Mutating a nanobody against a DUF2007 domain-containing protein

The target, a DUF2007 domain-containing protein from Flavobacteriaceae: MKDFEKIFEGSSIAAQQIVSILEENNIEPIIKDETESGRLAGFAPKIINNVQVFVHKNELDKGKAIVTSFEQENV

The starting binder, a nanobody: QVQLQESGGGLVQPGGSLRLSCAASGSDISTYALGWYRQAPGKQRELVAAISSSGRTKYADSVKGRFTISRDNAKNTVYLQMNSLKPEDTAVYYCTAFDLSSLRLYWGQGTQVTVSS

Folding the sequences together gives this model.
Amino acid sequence: MKDFEKIFEGSSIAAQQIVSILEENNIEPIIKDETESGRLAGFAPKIINNVQVFVHKNELDKGKAIVTSFEQENV
Amino acid sequence: QVQLQESGGGLVQPGGSLRLSCAASGSDISTYALGWYRQAPGKQRELVAAISSSGRTKYADSVKGRFTISRDNAKNTVYLQMNSLKPEDTAVYYCTAFDLSSLRLYWGQGTQVTVSS
Repeated sequence: MKDFEKIFEGSSIAAQQIVSILEENNIEPIIKDETESGRLAGFAPKIINNVQVFVHKNELDKGKAIVTSFEQENV
Repeated sequence: QVQLQESGGGLVQPGGSLRLSCAASGSDISTYALGWYRQAPGKQRELVAAISSSGRTKYADSVKGRFTISRDNAKNTVYLQMNSLKPEDTAVYYCTAFDLSSLRLYWGQGTQVTVSS
């Protein structure tokens, strides 16, 4: 049974800060680091650092509120 | 410890207005991120409005232009002005306070808003 839902997707740095906050609130997240790769030989195209953070459904209310509060203060 | 107490909920007709208040005690919330969430029966709790410590606001698309979040730091209180209410706004409304220094999130107990003819 899949019981986890995504609450954040963004940079590695923002994801790390969100994970720290979640753990302080006794929420253990699952982290998926998705890296897009696509380049031509000898030329480095845009690299997208895309980290996804998931929490258990039982923590979804808290997790979403944490992400919202973090994003409001770090803009 | 921060305690949050909501008030101002009740029954109102479609098109009406309500103002919710959330009074905080136990700590000064002037540096906290504050918010309002709601939960209708059978639905997940959703963001309604948020306000940063500097006063920057965010709203759910469904309430933009109708609801206004504000804060009065001198009174240790956050408000939600709800205008042009619709039956779809019926829910229990919860306030939140997030302490950026301790990284703690606090919730109120909720206040019922019912929009019905």

The site is a largely helical surface, comprising the target's Ser20 to Asn25 and its stretch from Leu60 to Val75. The binder meets it with all three CDR loops and part of the framework. Numbering is sequential along each chain, with no antibody scheme applied. All structures and effects on binding are computed, not measured.

Every mutation is in the binder. Each mutant is made from, and compared with, the best design so far, called the working design.

1. Problem: Put arginine in place of Ser52, a CDR2 residue resting against the target's Gln72. Should this mutant bind worse than the working design? Solution: Yes, far worse by prediction, and it is set aside. No reliable pose emerges. Arginine is probably too long for a position so close to the target.

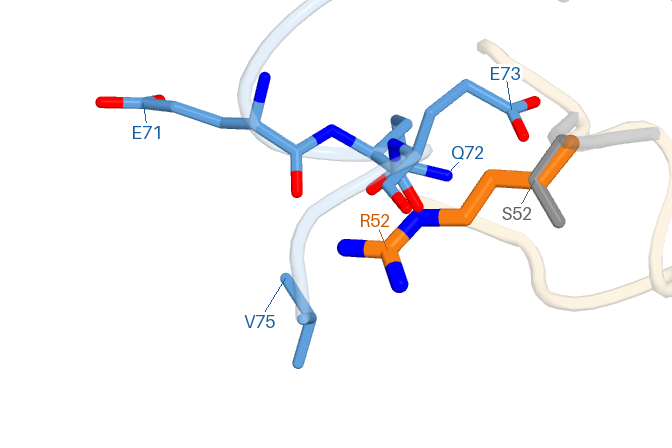
Arginine in place of Ser52, overlaid on the earlier pose near the target's Gln72 and Glu73, with the old side chain gray, the new one orange and target residues blue. The close-ups each come from a single predicted structure, whose polar contacts are dashed; the discussion ignores those that don't recur across predictions.

2. Problem: In CDR3, Leu103 lies against the target's Ile21 and Glu24, and its backbone hydrogen-bonds to Asn25. Does isoleucine in its place make a stronger or a weaker candidate? Solution: Weaker, the prediction suggests, so leucine stays. Isoleucine keeps the same contacts, which leaves the loss unexplained.

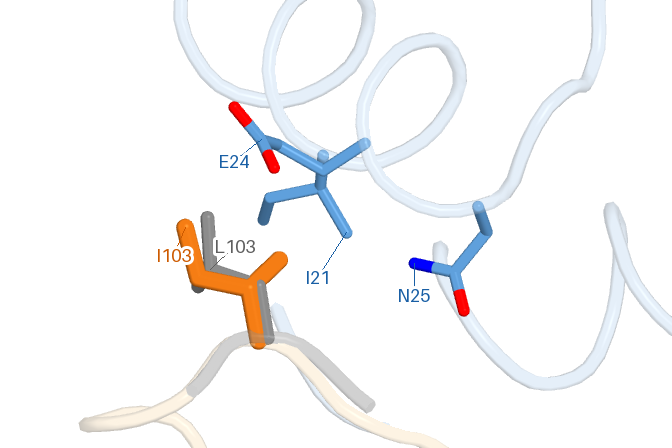
Isoleucine in place of Leu103, with the target's Ile21, Glu24 and Asn25.

3. Problem: Lys58 in CDR2 only grazes the target's Gln72. Is glutamine in its place a gain, a loss or neutral? Solution: Neutral, as modelled, and the working design stands. Glutamine brushes the target's Thr68 and Gln72. At this rim position, the positive charge seems to matter little.

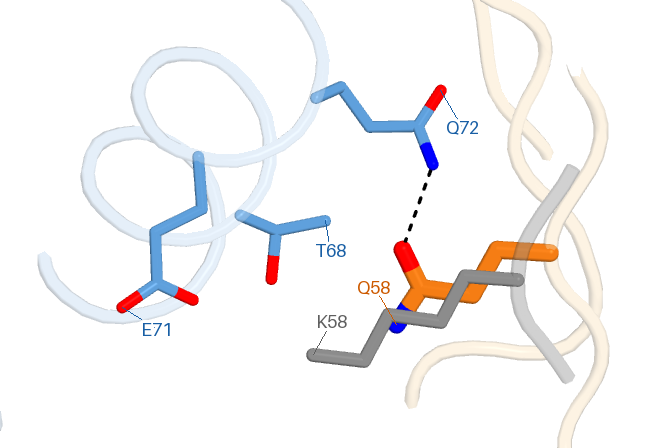
Glutamine in place of Lys58, with the target's Thr68, Glu71 and Gln72.

4. Problem: Take alanine in place of Ser53 and glycine in place of both Ser102 and Leu105. Ser53 in CDR2 hydrogen-bonds to the target's Glu73. In CDR3, Ser102 skims the target's Glu24 and Leu105 covers its Ala65 and Ile66. Is binding gained or reduced? Solution: Predicted binding is greatly reduced, and the mutant is dropped. It has no dependable pose. The missing hydroxyl, the lost hydrophobic cover and a floppier loop could each contribute.

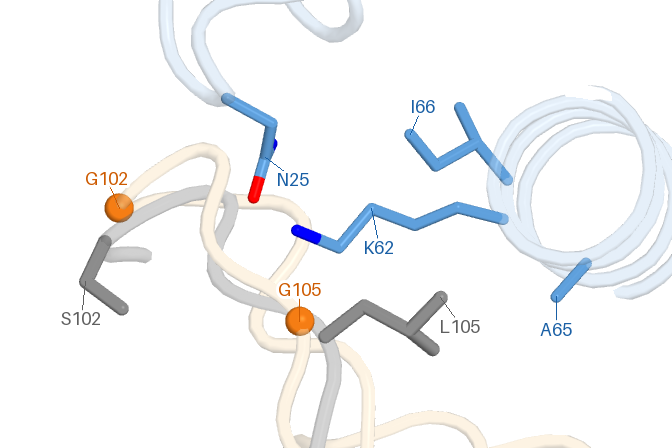
Glycine in place of Leu105 and Ser102, with the target's Asn25, Lys62, Ala65 and Ile66.

5. Problem: Ser53 hydrogen-bonds to the target's Glu73 through both backbone and side chain. With aspartate in its place, should we expect worse binding? Solution: Yes, much worse, so serine stays. The mutant cannot be placed with confidence. Aspartate likely trades a hydrogen-bond donor for a negative charge that repels the glutamate.

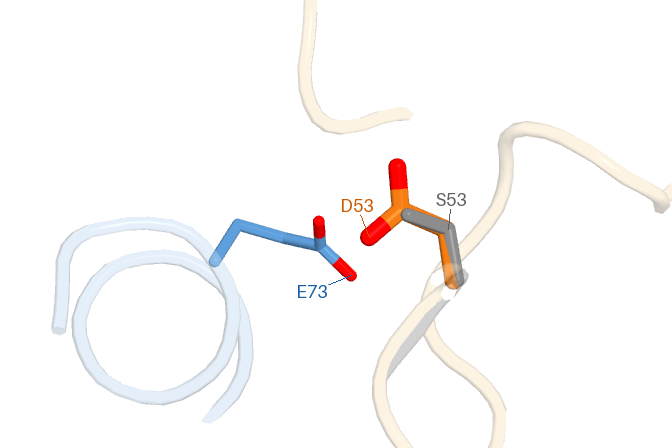
Aspartate in place of Ser53, overlaid on the earlier pose beside the target's Glu73.

6. Problem: Ala33 in CDR1 sits against the target's Ser69 and Glu73. Would methionine in its place give a stronger or a weaker candidate? Solution: Weaker, by prediction, and it is not kept. The pose becomes uncertain. A space that suits a methyl group may have no room for a long side chain.

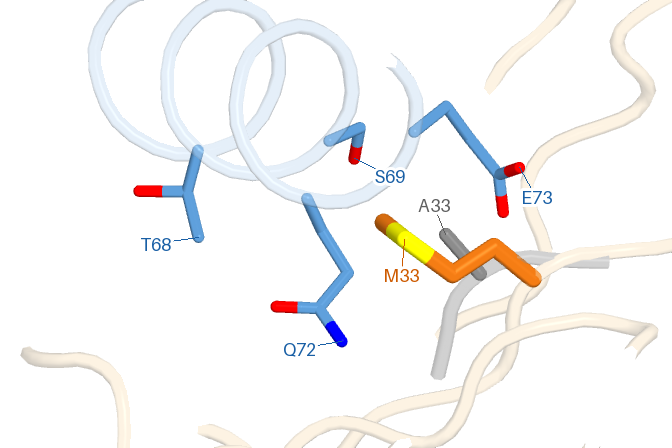
Methionine in place of Ala33, with the target's Thr68, Ser69, Gln72 and Glu73.

7. Problem: Return to Leu103, beside the target's Ile21, Glu24 and Asn25. Is arginine in its place a gain, a loss or neutral? Solution: A predicted gain, and this becomes the working design. Arginine retains the Ile21 contact and the backbone bond to Asn25, while adding a salt bridge to Glu24 and a hydrogen bond to the target's Ser20. Elsewhere, the binder's Leu100 leaves the target's Glu73. Arginine probably suits this mixed patch because its stem can pack while its charged tip reaches partners that leucine and isoleucine cannot bond with.

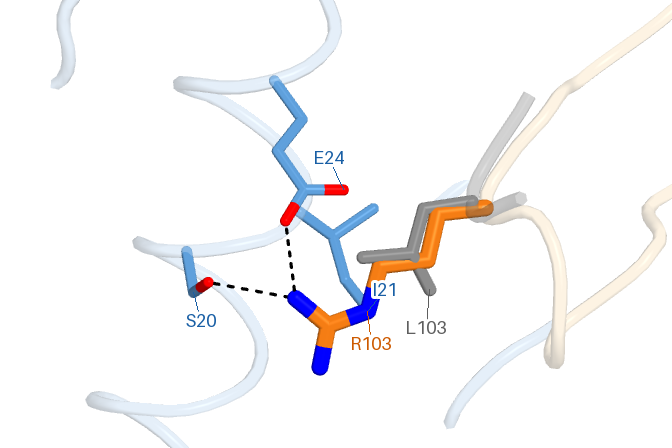
Arginine in place of Leu103, with the target's Ser20, Ile21 and Glu24.

8. Problem: Combine leucine in place of Ala50, asparagine in place of Ser52 and phenylalanine in place of Leu105. The two CDR2 residues touch the target's Gln72, and Leu105 now rests on its Lys62 and Ala65. Is binding gained or reduced? Solution: Gained, as computed, and all three are carried forward. Leu50 lies against Gln72, and Asn52 hydrogen-bonds to that residue's backbone. Phe105 covers the target's Lys62, Ala65 and Ile66 and makes a backbone hydrogen bond to Asn25. The binder gives up contacts from Ala33 to Ser69 and from Leu47 to Thr68, along with the bond from Arg56 to the Gln72 backbone. Fuller packing and the new bonds may outweigh these losses, but no single mutation can be credited.

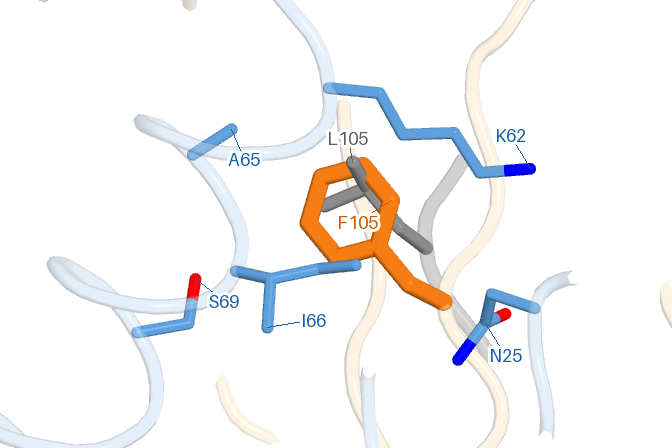
Phenylalanine in place of Leu105, with the target's Asn25, Lys62, Ala65 and Ile66.

9. Problem: Ala33 now touches the target's Glu73. Should threonine in its place bind worse than the working design? Solution: Yes, far worse by prediction, so alanine remains. No convincing pose is found. Since methionine also does poorly here, the limit is probably size, with even a short branched side chain being too much.

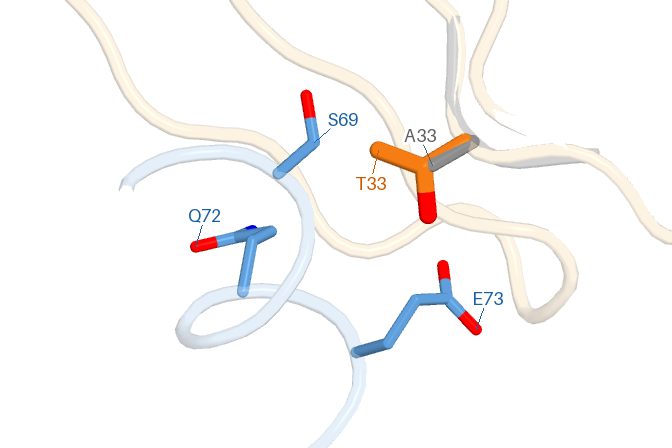
Threonine in place of Ala33, overlaid on the earlier pose near the target's Ser69, Gln72 and Glu73.

10. Problem: Try tyrosine in place of both Asn52 and Arg103, with leucine in place of Lys58. Asn52 bonds to the target's Gln72, which Lys58 scarcely reaches, and Arg103 engages the target's Ser20, Ile21, Glu24 and Asn25. Is this a stronger or a weaker candidate? Solution: Much weaker, the prediction suggests, and it is discarded. Its placement is unreliable. Crowding at position 52 and the loss of arginine's salt bridge are plausible causes, though this mutant cannot separate them.

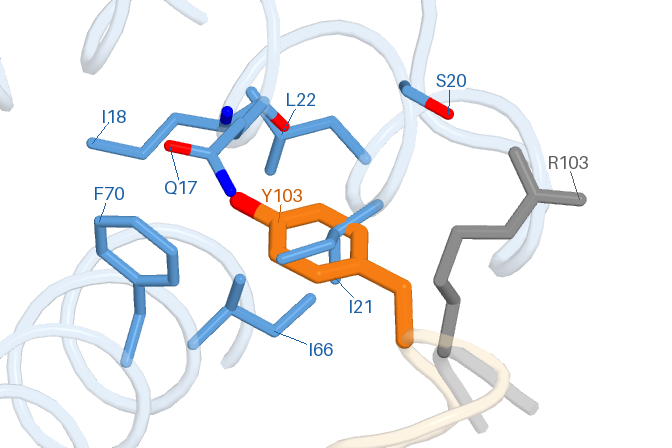
Tyrosine in place of Arg103, overlaid on the earlier pose near the target's Gln17, Ser20, Ile21 and Ile66.

11. Problem: Leu50 leans on the target's Gln72. Is phenylalanine in its place a gain, a loss or neutral? Solution: A modelled loss, so leucine stays. The ring touches the target's Ser69 as well as Gln72. More contact need not mean a better fit, and a rigid ring may sit awkwardly against these polar residues.

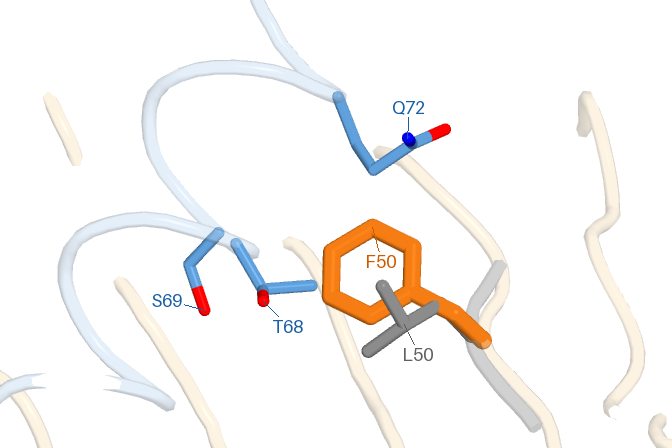
Phenylalanine in place of Leu50, with the target's Thr68, Ser69 and Gln72.

12. Problem: Phe98 in CDR3 presses on the target's Ile21 and Ser69. Is binding gained or reduced with asparagine in its place? Solution: Sharply reduced, by prediction, and phenylalanine is retained. Asparagine hydrogen-bonds to Ser69 but no longer reaches Ile21. The polar bond apparently cannot repay the lost hydrophobic packing.

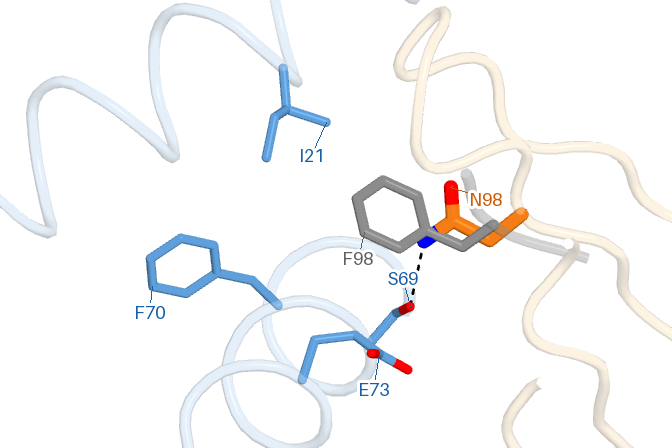
Asparagine in place of Phe98, with the target's Ile21, Ser69, Phe70 and Glu73.

13. Problem: Arg104 in CDR3 lies along the target's Glu24 and forms a salt bridge with it. With serine in its place, should we expect worse binding? Solution: Yes, worse, and arginine stays. Serine only brushes the target's Asn25, while the binder's Arg45 gains a backbone hydrogen bond to the target's Asp61. Losing both the charge and the reach toward Glu24 is the likely cost.

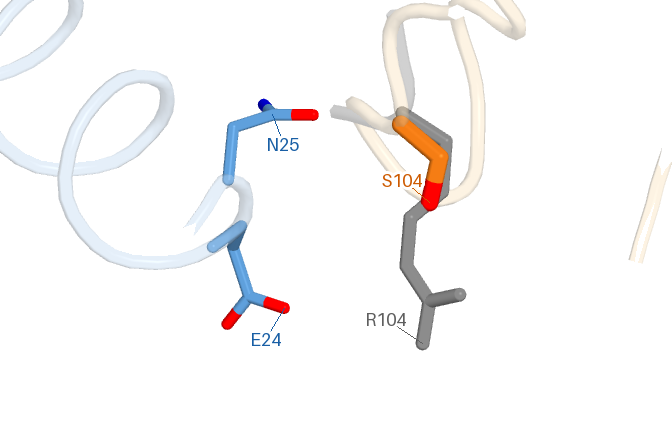
Serine in place of Arg104, with the target's Glu24 and Asn25.

14. Problem: Put asparagine in place of Leu50, leucine in place of Arg56 and tryptophan in place of Ser102. Leu50 touches the target's Gln72, Arg56 in CDR2 bonds to Gln72 through its own backbone and rests on Val75, and Ser102 skims the target's Glu24. Is the candidate stronger or weaker? Solution: Far weaker, as computed, and none is kept. Asn50 hydrogen-bonds to Gln72, while Leu56 and Trp102 make the same contacts as their predecessors. Lost packing at position 50 or lost charge at 56 might matter, but the contacts do not explain so large a drop.

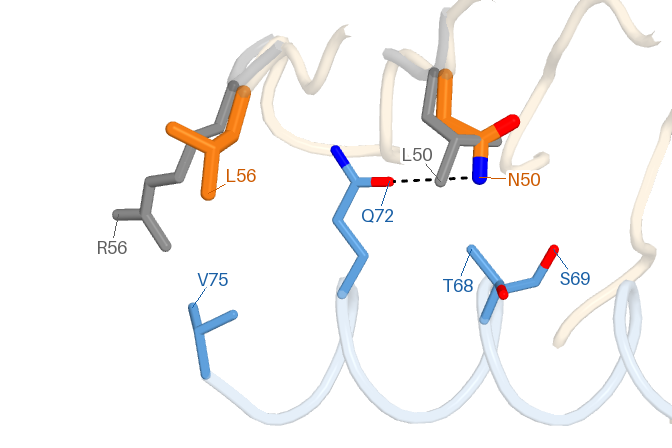
Asparagine in place of Leu50 and leucine in place of Arg56, with the target's Thr68, Ser69, Gln72 and Val75.

15. Problem: Leu100 in CDR3 now rests on the target's Phe70. Is arginine in its place a gain, a loss or neutral? Solution: A predicted gain, giving a new working design. Arginine only grazes the target's Glu73 and Asn74, so direct contacts do not account for it. A positive charge near this acidic surface may help at a distance.

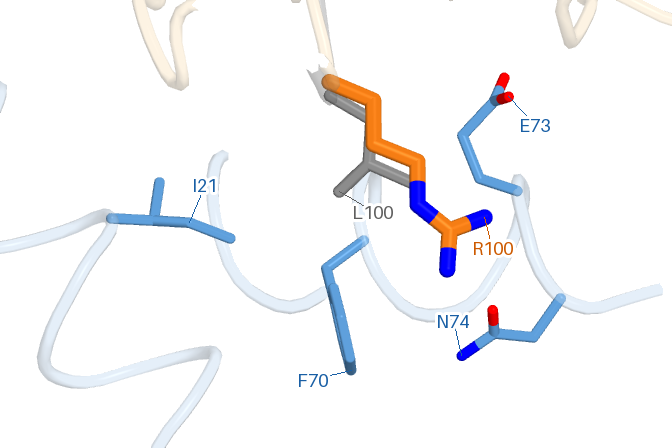
Arginine in place of Leu100, with the target's Ile21, Phe70, Glu73 and Asn74.

16. Problem: Phe105 covers the target's Lys62, Ala65 and Ile66, and its backbone bonds to Asn25. Is binding gained or reduced with arginine in its place? Solution: Predicted binding is greatly reduced, so phenylalanine stays. No trustworthy pose remains. Arginine probably brings charge onto a hydrophobic patch, beside a lysine that repels it.

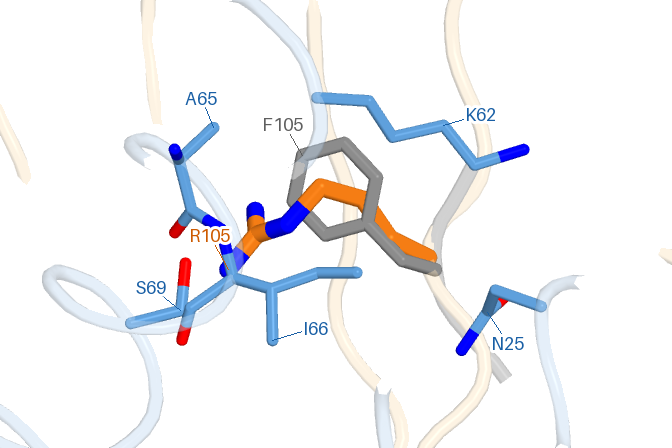
Arginine in place of Phe105, overlaid on the earlier pose near the target's Asn25, Lys62, Ala65 and Ile66.

The best design overall is mutant 15, carrying Leu50, Asn52, Arg100, Arg103 and Phe105. It is predicted to bind far better than the starting nanobody, with a confidently modelled interface.

Its sequence: QVQLQESGGGLVQPGGSLRLSCAASGSDISTYALGWYRQAPGKQRELVALINSSGRTKYADSVKGRFTISRDNAKNTVYLQMNSLKPEDTAVYYCTAFDRSSRRFYWGQGTQVTVSS

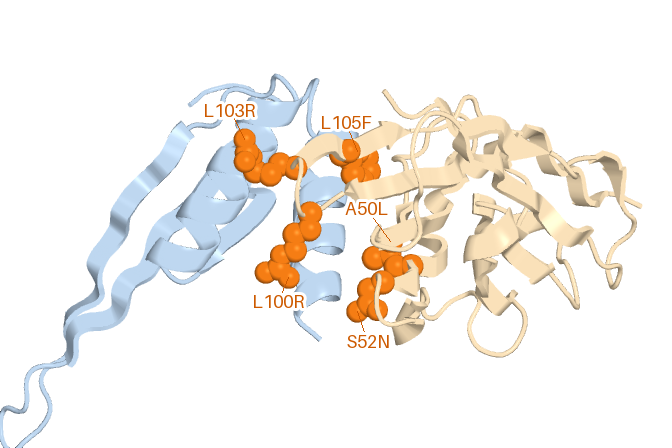
The whole final complex, with the target pale blue, the binder pale orange and the side chains that differ from the start as orange spheres.

What, then, does this target want? The predictions favor hydrophobic cover from CDR3, with the binder's Phe98 on the target's Ile21 and Ser69, and Phe105 over its Lys62, Ala65 and Ile66. They favor arginine at binder positions 103 and 104, beside the target's Glu24, and at 100, on the rim near Glu73. Around the target's Gln72 and Glu73, they favor modest side chains: alanine at 33, a hydrogen-bonding serine at 53, and leucine at 50 with asparagine at 52, the latter pair supported only in combination with Phe105. The binder's framework residues Tyr37, Arg45 and Trp107 complete the interface at the target's Asp61 and Ala65, though none is varied here.

The predictions argue against enlarging position 33, placing bulky residues at 52 or phenylalanine at 50, and setting a negative charge at 53. They also disfavor asparagine at 98 and arginine at 105, where the target appears to need a nonpolar partner.